# Editing a nanobody against a mercuric transport protein

The target was the periplasmic component of a mercuric transport protein from Candidatus Thioglobus sp., possibly a single domain of it. The binder was a 119-residue nanobody, numbered here sequentially rather than by an antibody scheme.

Target sequence: MLCMMLLVGGSAVALEKLKMVSLAVPTMNCAMCPITVSKSLMNIPGVQIVDAQLEEGIVQVSFNDQVTGIDAMTYATKMAGYPSYLIKE

Starting nanobody: QVQLQESGGGLVQSGGSLRLSCAASRNISDFLSMGWYRQAPGNQRELVASIFNSGSRNYVDSVKGRFTISRDIAENTVYLQMNSLNPEDTAVYYCKGLDLSERDAYEYWGKGTQVTVSS

The predicted pose of the binder on its target:
Amino acid sequence: MLCMMLLVGGSAVALEKLKMVSLAVPTMNCAMCPITVSKSLMNIPGVQIVDAQLEEGIVQVSFNDQVTGIDAMTYATKMAGYPSYLIKE
Amino acid sequence: QVQLQESGGGLVQSGGSLRLSCAASRNISDFLSMGWYRQAPGNQRELVASIFNSGSRNYVDSVKGRFTISRDIAENTVYLQMNSLNPEDTAVYYCKGLDLSERDAYEYWGKGTQVTVSS
């Protein structure tokens, strides 16, 4: 029984599920802009991965929604000089 | 409600040219950006070219010098001129519009147009 629990996926340590959102960043229009936007987001506790896509004018953010949320992200980019907007479908 | 409709796809021999059109149901100057994406079978959809409301344009490296994105505000249409086509350009091509509304942004996608390049 113990060995079966260790071999079944249910006994594996469950990693905290990250949420992913995309933010439109209309003023991210220079080669250095993605660096500044990414740093502002990476400084937020709970943000794990930031992928700023200059060519698309967006940034993708993977985060722990038990720790942080969208408002913290848009505030951080705004304070860095790059107001951002949650992309909805 | 925004609608995007692609046209101009088809079958072309290697080395040929095609011009894709994306007609929008709304004034395209109001979008933050518009772009062309493509998806070949078994691959992820990828950016090909984008144009921002500022007029700034971007291209993926594999199409630089061969493809040109442009727009005609009076006709409410975005174009992708594709020259020197090769079989690796074969894909479904999608138009995307990125719009700001109130405090949020919205992505709009066309249904796609098939481009097939024969060797």

Every structure and binding outcome below was computed, and none was measured.

The site spanned the target's helical Glu55 and Glu56, strand residue Gly57, and loop residues Pro26 and Tyr85 to Lys88. The nanobody's framework and CDR2 met the glutamate region, with Tyr37 hydrogen-bonded to target Glu56. Its CDR1 residue Leu32 rested on target Pro26, and CDR3 ran alongside the target's C-terminal stretch. Each candidate was made from, and compared with, the best design so far, called the baseline.

## Ser56Arg

In the model, Ser56Arg appeared to leave the nanobody better at binding the target. Serine at this CDR2 position had made no steady contact, whereas arginine lay against target Asn29. Its long, polar-tipped side chain probably bridged a gap that serine could not. This candidate became the baseline.

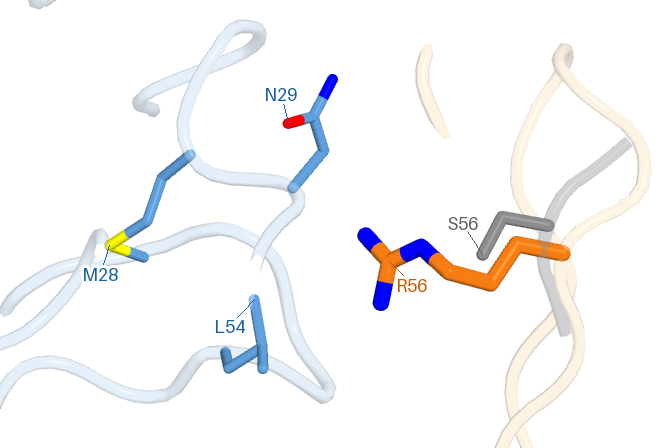
Ser56Arg near target Met28, Asn29 and Leu54, with the old side chain gray, the new one orange and target residues blue. These views use one predicted model apiece and draw its polar contacts as dashes; the description keeps to bonds found in a majority of the models.

## Ser33Val, Asn53Trp and Asp104Tyr

Taken together, Ser33Val, Asn53Trp and Asp104Tyr seemed to help predicted binding. In CDR3, Tyr104 gave up aspartate's salt bridge to target Lys88 but leaned on both that lysine and target Leu86. Val33 in CDR1 only grazed target Glu56, as serine had, and neither residue at CDR2 position 53 made steady contact. The ring's broader packing was a plausible cause, though no edit was isolated. All three were carried forward.

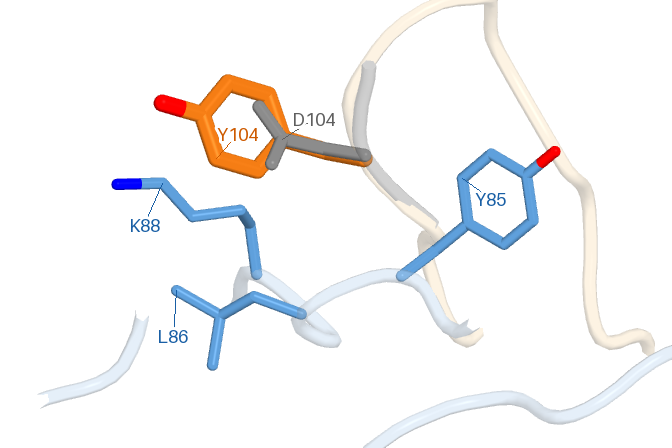
Asp104Tyr beside target Tyr85, Leu86 and Lys88.

## Ser50Tyr, Leu98His and Ala105Leu

With Ser50Tyr, Leu98His and Ala105Leu, predicted affinity fell sharply, and the nanobody could no longer be placed reliably. In the baseline, CDR2's Ser50 hydrogen-bonded to the backbone of target Glu55, while CDR3's Leu98 and Ala105 both touched target Ile87. Enlarging two small residues and making a leucine polar may have spoiled a close fit, but the blame could not be divided. The baseline stood.

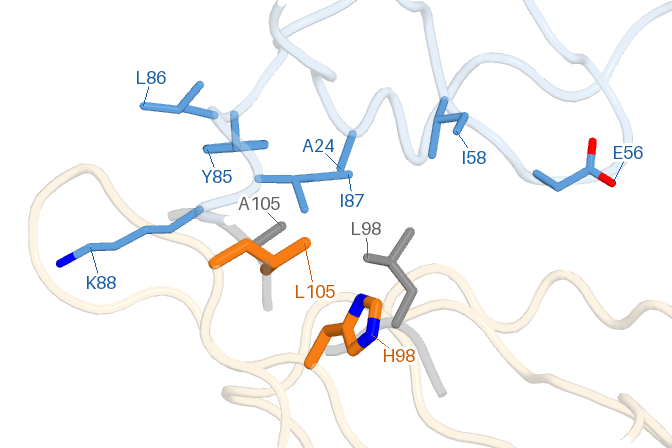
Leu98His and Ala105Leu near target Ala24, Glu56, Ile58 and Tyr85 to Lys88.

## Arg103Asp and Tyr104Gln

The model suggested that Arg103Asp with Tyr104Gln left affinity lower than before. In CDR3, Asp103 sat closer against target Tyr85 than arginine had, but Gln104 lost target Leu86 and merely brushed Lys88. Binder Ala105 lost its backbone hydrogen bond to target Leu86, and binder Glu107 traded packing on target Ile87 for a backbone bond to Lys88. Removing the ring may have loosened the loop. Neither edit was kept.

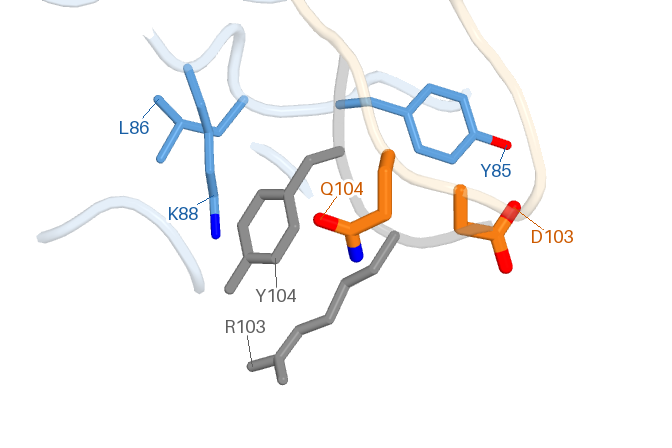
Arg103Asp and Tyr104Gln beside target Tyr85, Leu86 and Lys88.

## Phe52Tyr

With Phe52Tyr, the modelled nanobody looked likely to bind much less avidly. This CDR2 phenylalanine had rested against target Glu55 and Gly57. Tyrosine instead hydrogen-bonded to the backbone of target Leu54 and Gly57, and binder Arg56 gained a bond to the backbone of target Asn29. The added hydroxyl apparently displaced packing that was worth more than these bonds. Phe52 stayed.

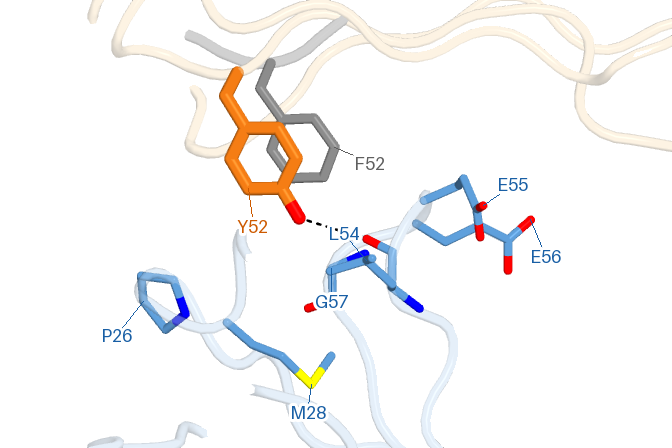
Phe52Tyr among target Pro26, Met28 and Leu54 to Gly57.

## Ala105Val

The predicted effect of Ala105Val on binding was strongly detrimental. Valine kept alanine's backbone hydrogen bonds to target Leu86 and Lys88 and its contact with Ile87, and added target Ala24 and Tyr85. However, binder Leu100 lost a contact with target Pro26, and binder Glu107 left target Ile87 for a backbone bond to Lys88. The branched side chain probably wedged CDR3 out of position, so alanine was retained.

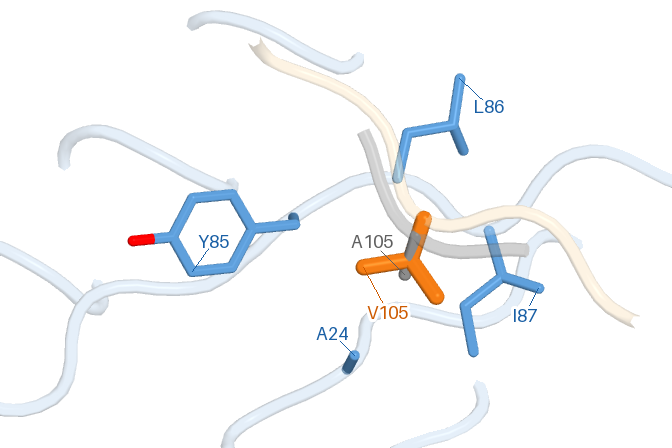
Ala105Val near target Ala24, Tyr85, Leu86 and Ile87.

## Ser54Asp and Glu107Pro

In the model, Ser54Asp with Glu107Pro appeared to make the nanobody a better binder. CDR2 position 54 had no steady contact before or after, and proline in CDR3 lay against target Ile87 as glutamate had. The contacts therefore did not explain the gain. Proline may have stiffened the loop or removed an unhelpful charge, but it was not tested alone. Both edits joined the baseline.

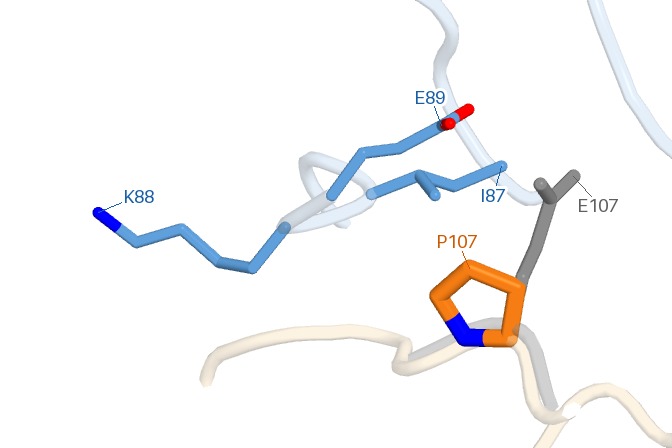
Glu107Pro beside target Ile87, Lys88 and Glu89.

## Arg56Thr and Tyr104Trp

Arg56Thr together with Tyr104Trp seemed to hurt predicted binding badly. Threonine lost arginine's contact with target Asn29, while tryptophan touched target Leu86 and Lys88 just as tyrosine had. The shortened CDR2 side chain was the visible loss, although the bulkier CDR3 ring could also have carried a cost. The candidate was dropped.

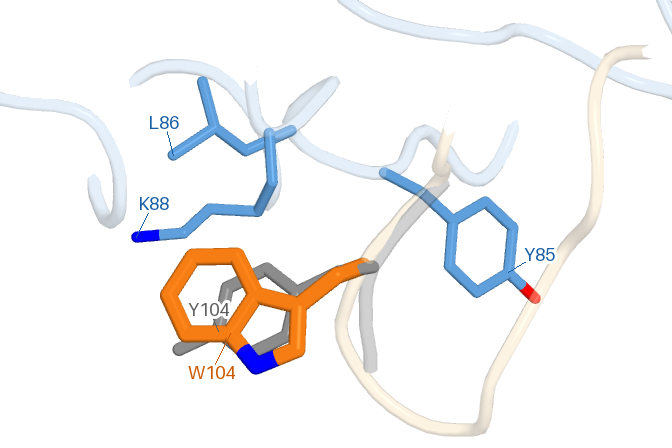
Tyr104Trp beside target Tyr85, Leu86 and Lys88.

## Arg103Glu

With Arg103Glu, predicted affinity stayed about where it was. Both side chains only skimmed target Tyr85 and Leu86. Since even a charge reversal made little difference, this CDR3 position probably sat at the margin of the interface. The baseline kept Arg103.

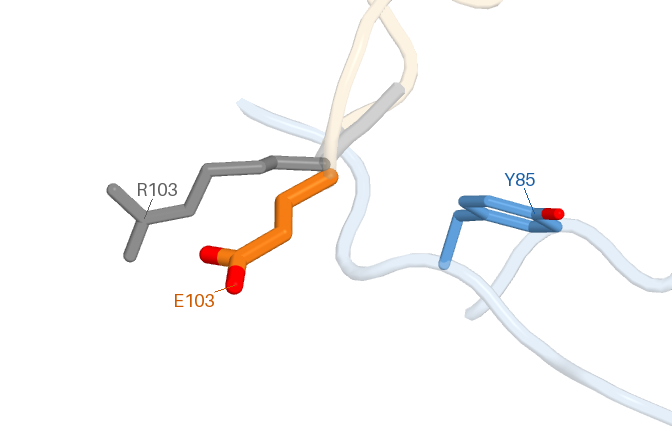
Arg103Glu near target Tyr85.

## Leu98Trp and Arg103Trp

The model suggested that Leu98Trp with Arg103Trp left affinity far lower than before, and it found no dependable binding arrangement. Leu98 had nestled against target Ile87, whereas Arg103 had hardly engaged the target. Crowding at position 98 was thus the likelier explanation, though the two tryptophans were not separated. Both were discarded.

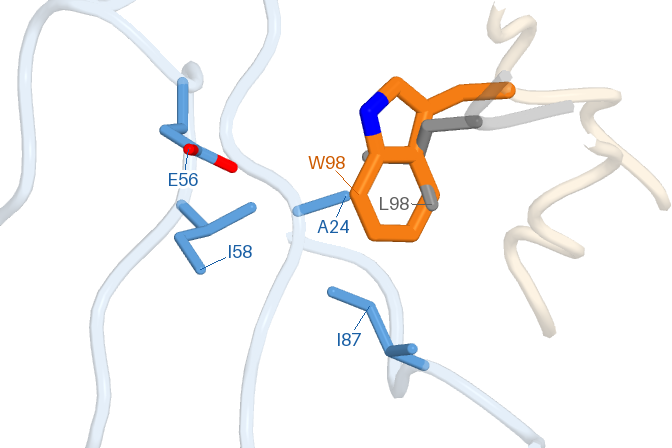
Leu98Trp near target Ala24, Glu56, Ile58 and Ile87.

## Asn58Asp and Tyr106Arg

With Asn58Asp and Tyr106Arg, the nanobody was expected to bind far less avidly. In CDR2, Asp58 still touched target Glu55, placing like charges together. In CDR3, Arg106 exchanged tyrosine's packing against target Lys88 for a hydrogen bond to the backbone of Glu89. Binder Phe52 also slid from target Glu55 to Glu56, and binder Arg56 bonded to the backbone of target Met28. Charge repulsion or lost packing could have been responsible. The baseline was unchanged.

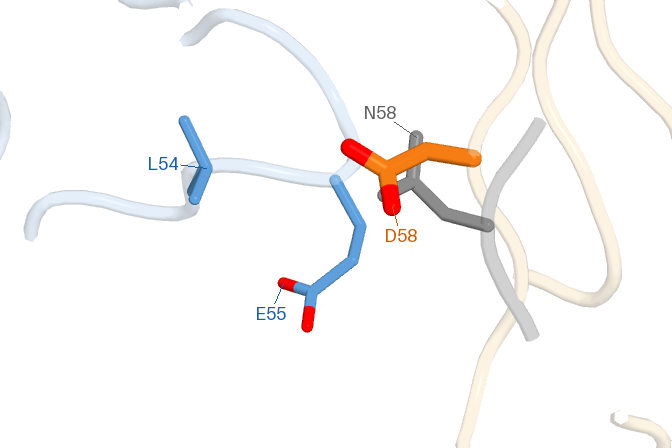
Asn58Asp beside target Leu54 and Glu55.

## Asn58Tyr

The computed effect of Asn58Tyr on binding was favorable. Asparagine had touched only target Glu55, while tyrosine kept that contact and extended to target Leu54. The ring probably covered extra nonpolar surface without bringing a negative charge near the glutamate. This candidate became the baseline.

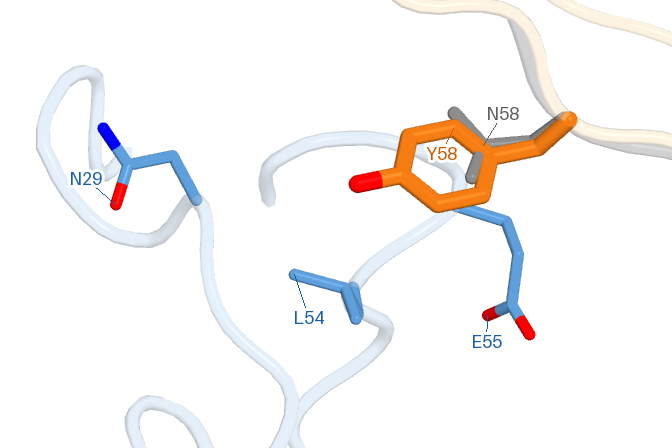
Asn58Tyr near target Asn29, Leu54 and Glu55.

## Ser50Asn

In the model, Ser50Asn appeared to leave the nanobody worse at binding. Asparagine preserved the hydrogen bond to the backbone of target Glu55, but its CDR2 neighbors moved. Phe52 shifted from target Glu55 to Glu56, Tyr58 lost target Leu54, and Trp53 gained a bond to the backbone of target Pro26. Serine seemed to supply its bond with less disturbance, and it was retained.

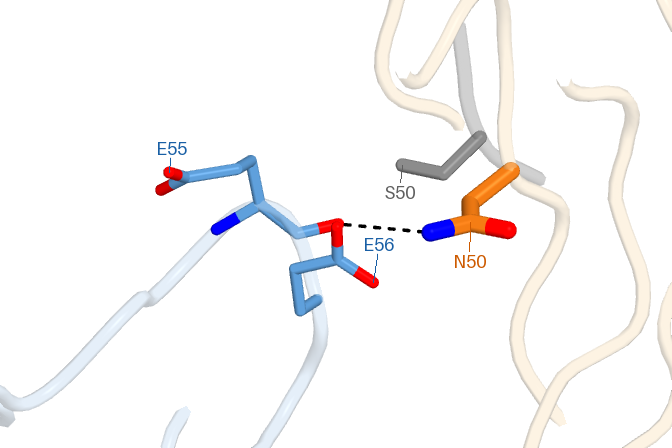
Ser50Asn beside target Glu55 and Glu56.

## Leu98Arg

Leu98Arg seemed to damage predicted binding severely, leaving no trustworthy model of the complex. It replaced a compact hydrophobic partner for target Ile87 with a long, charged side chain. As a lone edit, it showed that position 98 was sensitive in its own right. Together with the histidine and tryptophan candidates, it suggested a need for both modest size and nonpolar character. Leu98 remained.

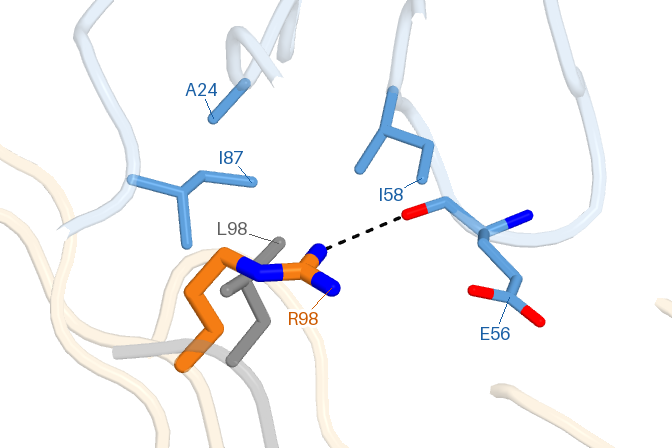
Leu98Arg near target Ala24, Glu56, Ile58 and Ile87.

## Arg56Ile

With Arg56Ile, the computed affinity for the target fell. Isoleucine lost the contact with target Asn29 and found no steady replacement. Like serine and threonine, it was probably too short to get there. The baseline kept arginine.

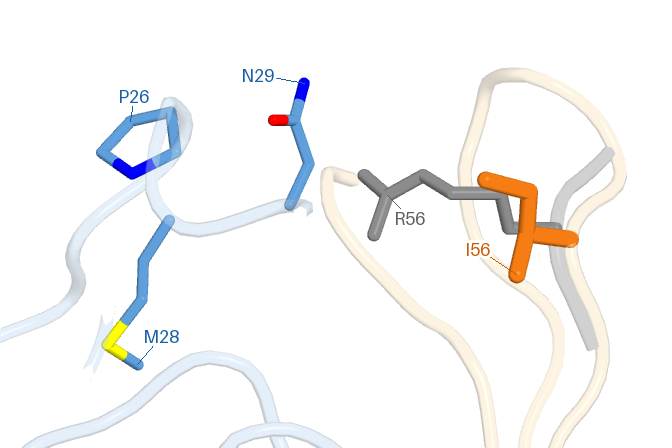
Arg56Ile near target Pro26, Met28 and Asn29.

## Tyr58Asn and Pro107Met

The model suggested that Tyr58Asn with Pro107Met lowered affinity. Restoring asparagine kept the contact with target Glu55 but surrendered Leu54, while methionine met target Ile87 as proline had. Undoing the earlier tyrosine gain could have accounted for the decline, so methionine's own effect remained unclear. Neither edit was adopted.

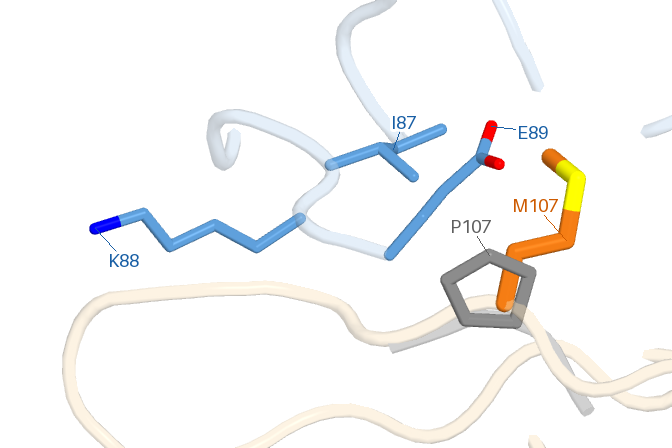
Pro107Met beside target Ile87, Lys88 and Glu89.

## Arg56Leu

With Arg56Leu, the modelled nanobody looked likely to bind less avidly. Leucine, like isoleucine, failed to hold target Asn29 or any other partner. Hydrophobic bulk was apparently no substitute for arginine's reach and polar end, and Arg56 stayed.

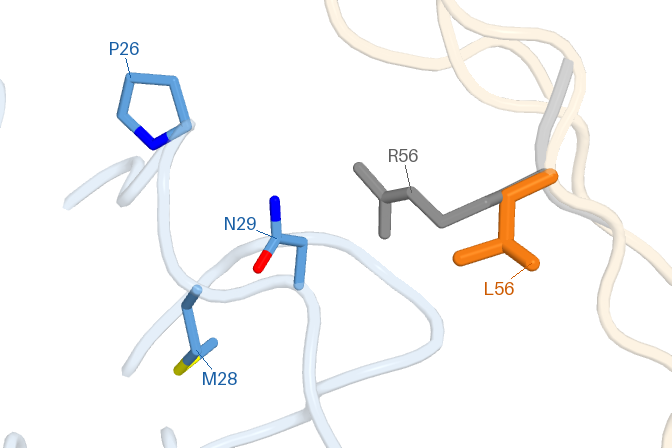
Arg56Leu near target Pro26, Met28 and Asn29.

## Phe52Ser

The predicted effect of Phe52Ser on binding was highly detrimental. Serine gave up the ring's packing against target Glu55 and Gly57 and made no lasting contact itself. Binder Trp53 gained a hydrogen bond to the backbone of target Pro26, which apparently did not compensate. With the tyrosine result, this pointed to a position needing a ring with no polar tip. The edit was rejected.

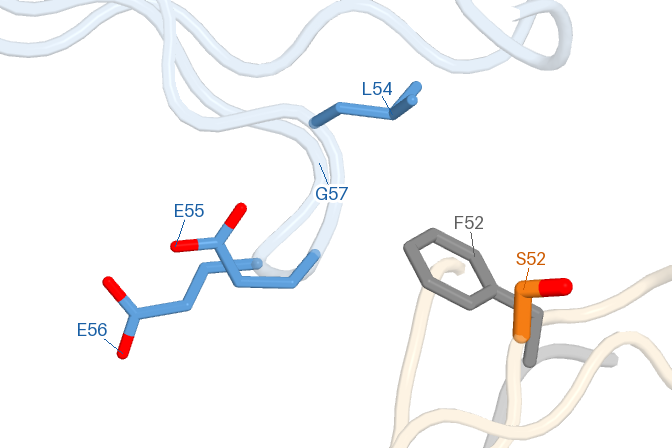
Phe52Ser beside target Leu54, Glu55, Glu56 and Gly57.

## Phe52Pro, Arg103Asp and Ala105Gly

In the model, Phe52Pro, Arg103Asp and Ala105Gly together appeared to leave the nanobody much worse at binding. Pro52 had no steady contact, and Asp103 only brushed target Tyr85 and Leu86, as arginine had. Gly105 kept the backbone bonds to target Leu86 and Lys88 but had no side chain to offer Ile87. Losing Phe52 had already been costly on its own, so the other edits could not be judged. The baseline stood.

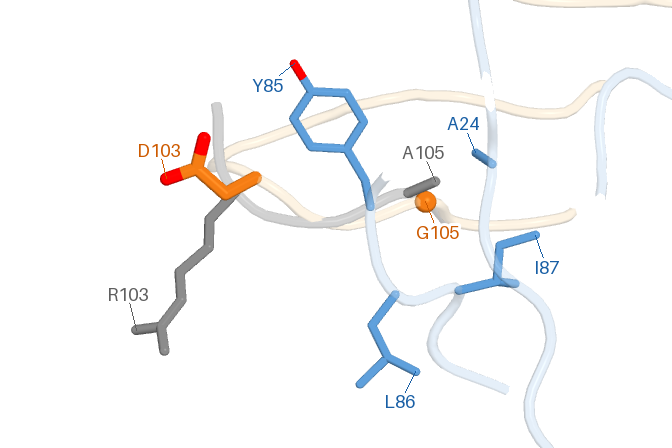
Arg103Asp and Ala105Gly near target Ala24, Tyr85, Leu86 and Ile87.

## The resulting nanobody

The best design overall was the Asn58Tyr candidate, which also carried Ser33Val, Asn53Trp, Ser54Asp, Ser56Arg, Asp104Tyr and Glu107Pro. It was predicted to bind far better than the starting nanobody, and its interface was modelled with confidence.

Final sequence: QVQLQESGGGLVQSGGSLRLSCAASRNISDFLVMGWYRQAPGNQRELVASIFWDGRRYYVDSVKGRFTISRDIAENTVYLQMNSLNPEDTAVYYCKGLDLSERYAYPYWGKGTQVTVSS

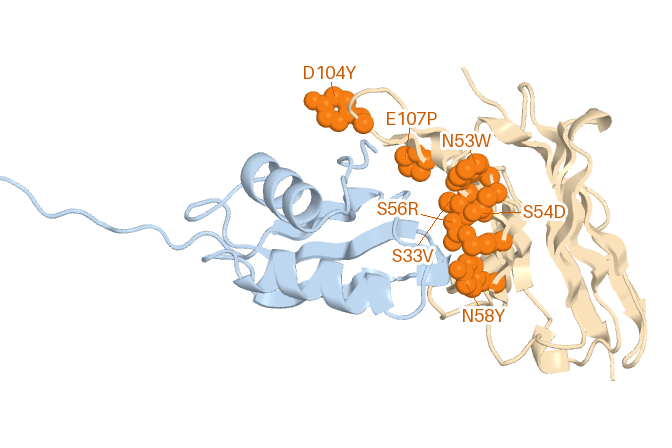
The whole final complex, with the target pale blue, the binder pale orange and the side chains that differ from the start as orange spheres.

## What this target wants from a binder

Around target Leu54 to Gly57, the predictions favored a small hydrogen-bonding serine at binder position 50, phenylalanine at 52 and tyrosine at 58. Long, polar arginine suited position 56, where it reached target Asn29. Binder Leu32, Tyr37, Leu47 and Leu100 also lined the interface but were never edited.

Along the target's C-terminal stretch, the predictions favored leucine at binder position 98 and alanine at 105, both against target Ile87. Alanine's backbone also paired with target Leu86 and Lys88. The favored design had tyrosines at 104 and 106 against target Lys88, and proline at 107, though these positions were only edited in combinations. Position 103 tolerated a charge reversal, and the contributions of Val33, Trp53 and Asp54 remained unresolved.

The predictions argued against enlarging binder positions 50 or 105, putting charge or bulk at 98, shortening 56, and removing or hydroxylating the ring at 52. New hydrogen bonds repeatedly failed to offset disturbed packing. The favored designs extended contact at the edges of the site while leaving its close-fitting center intact.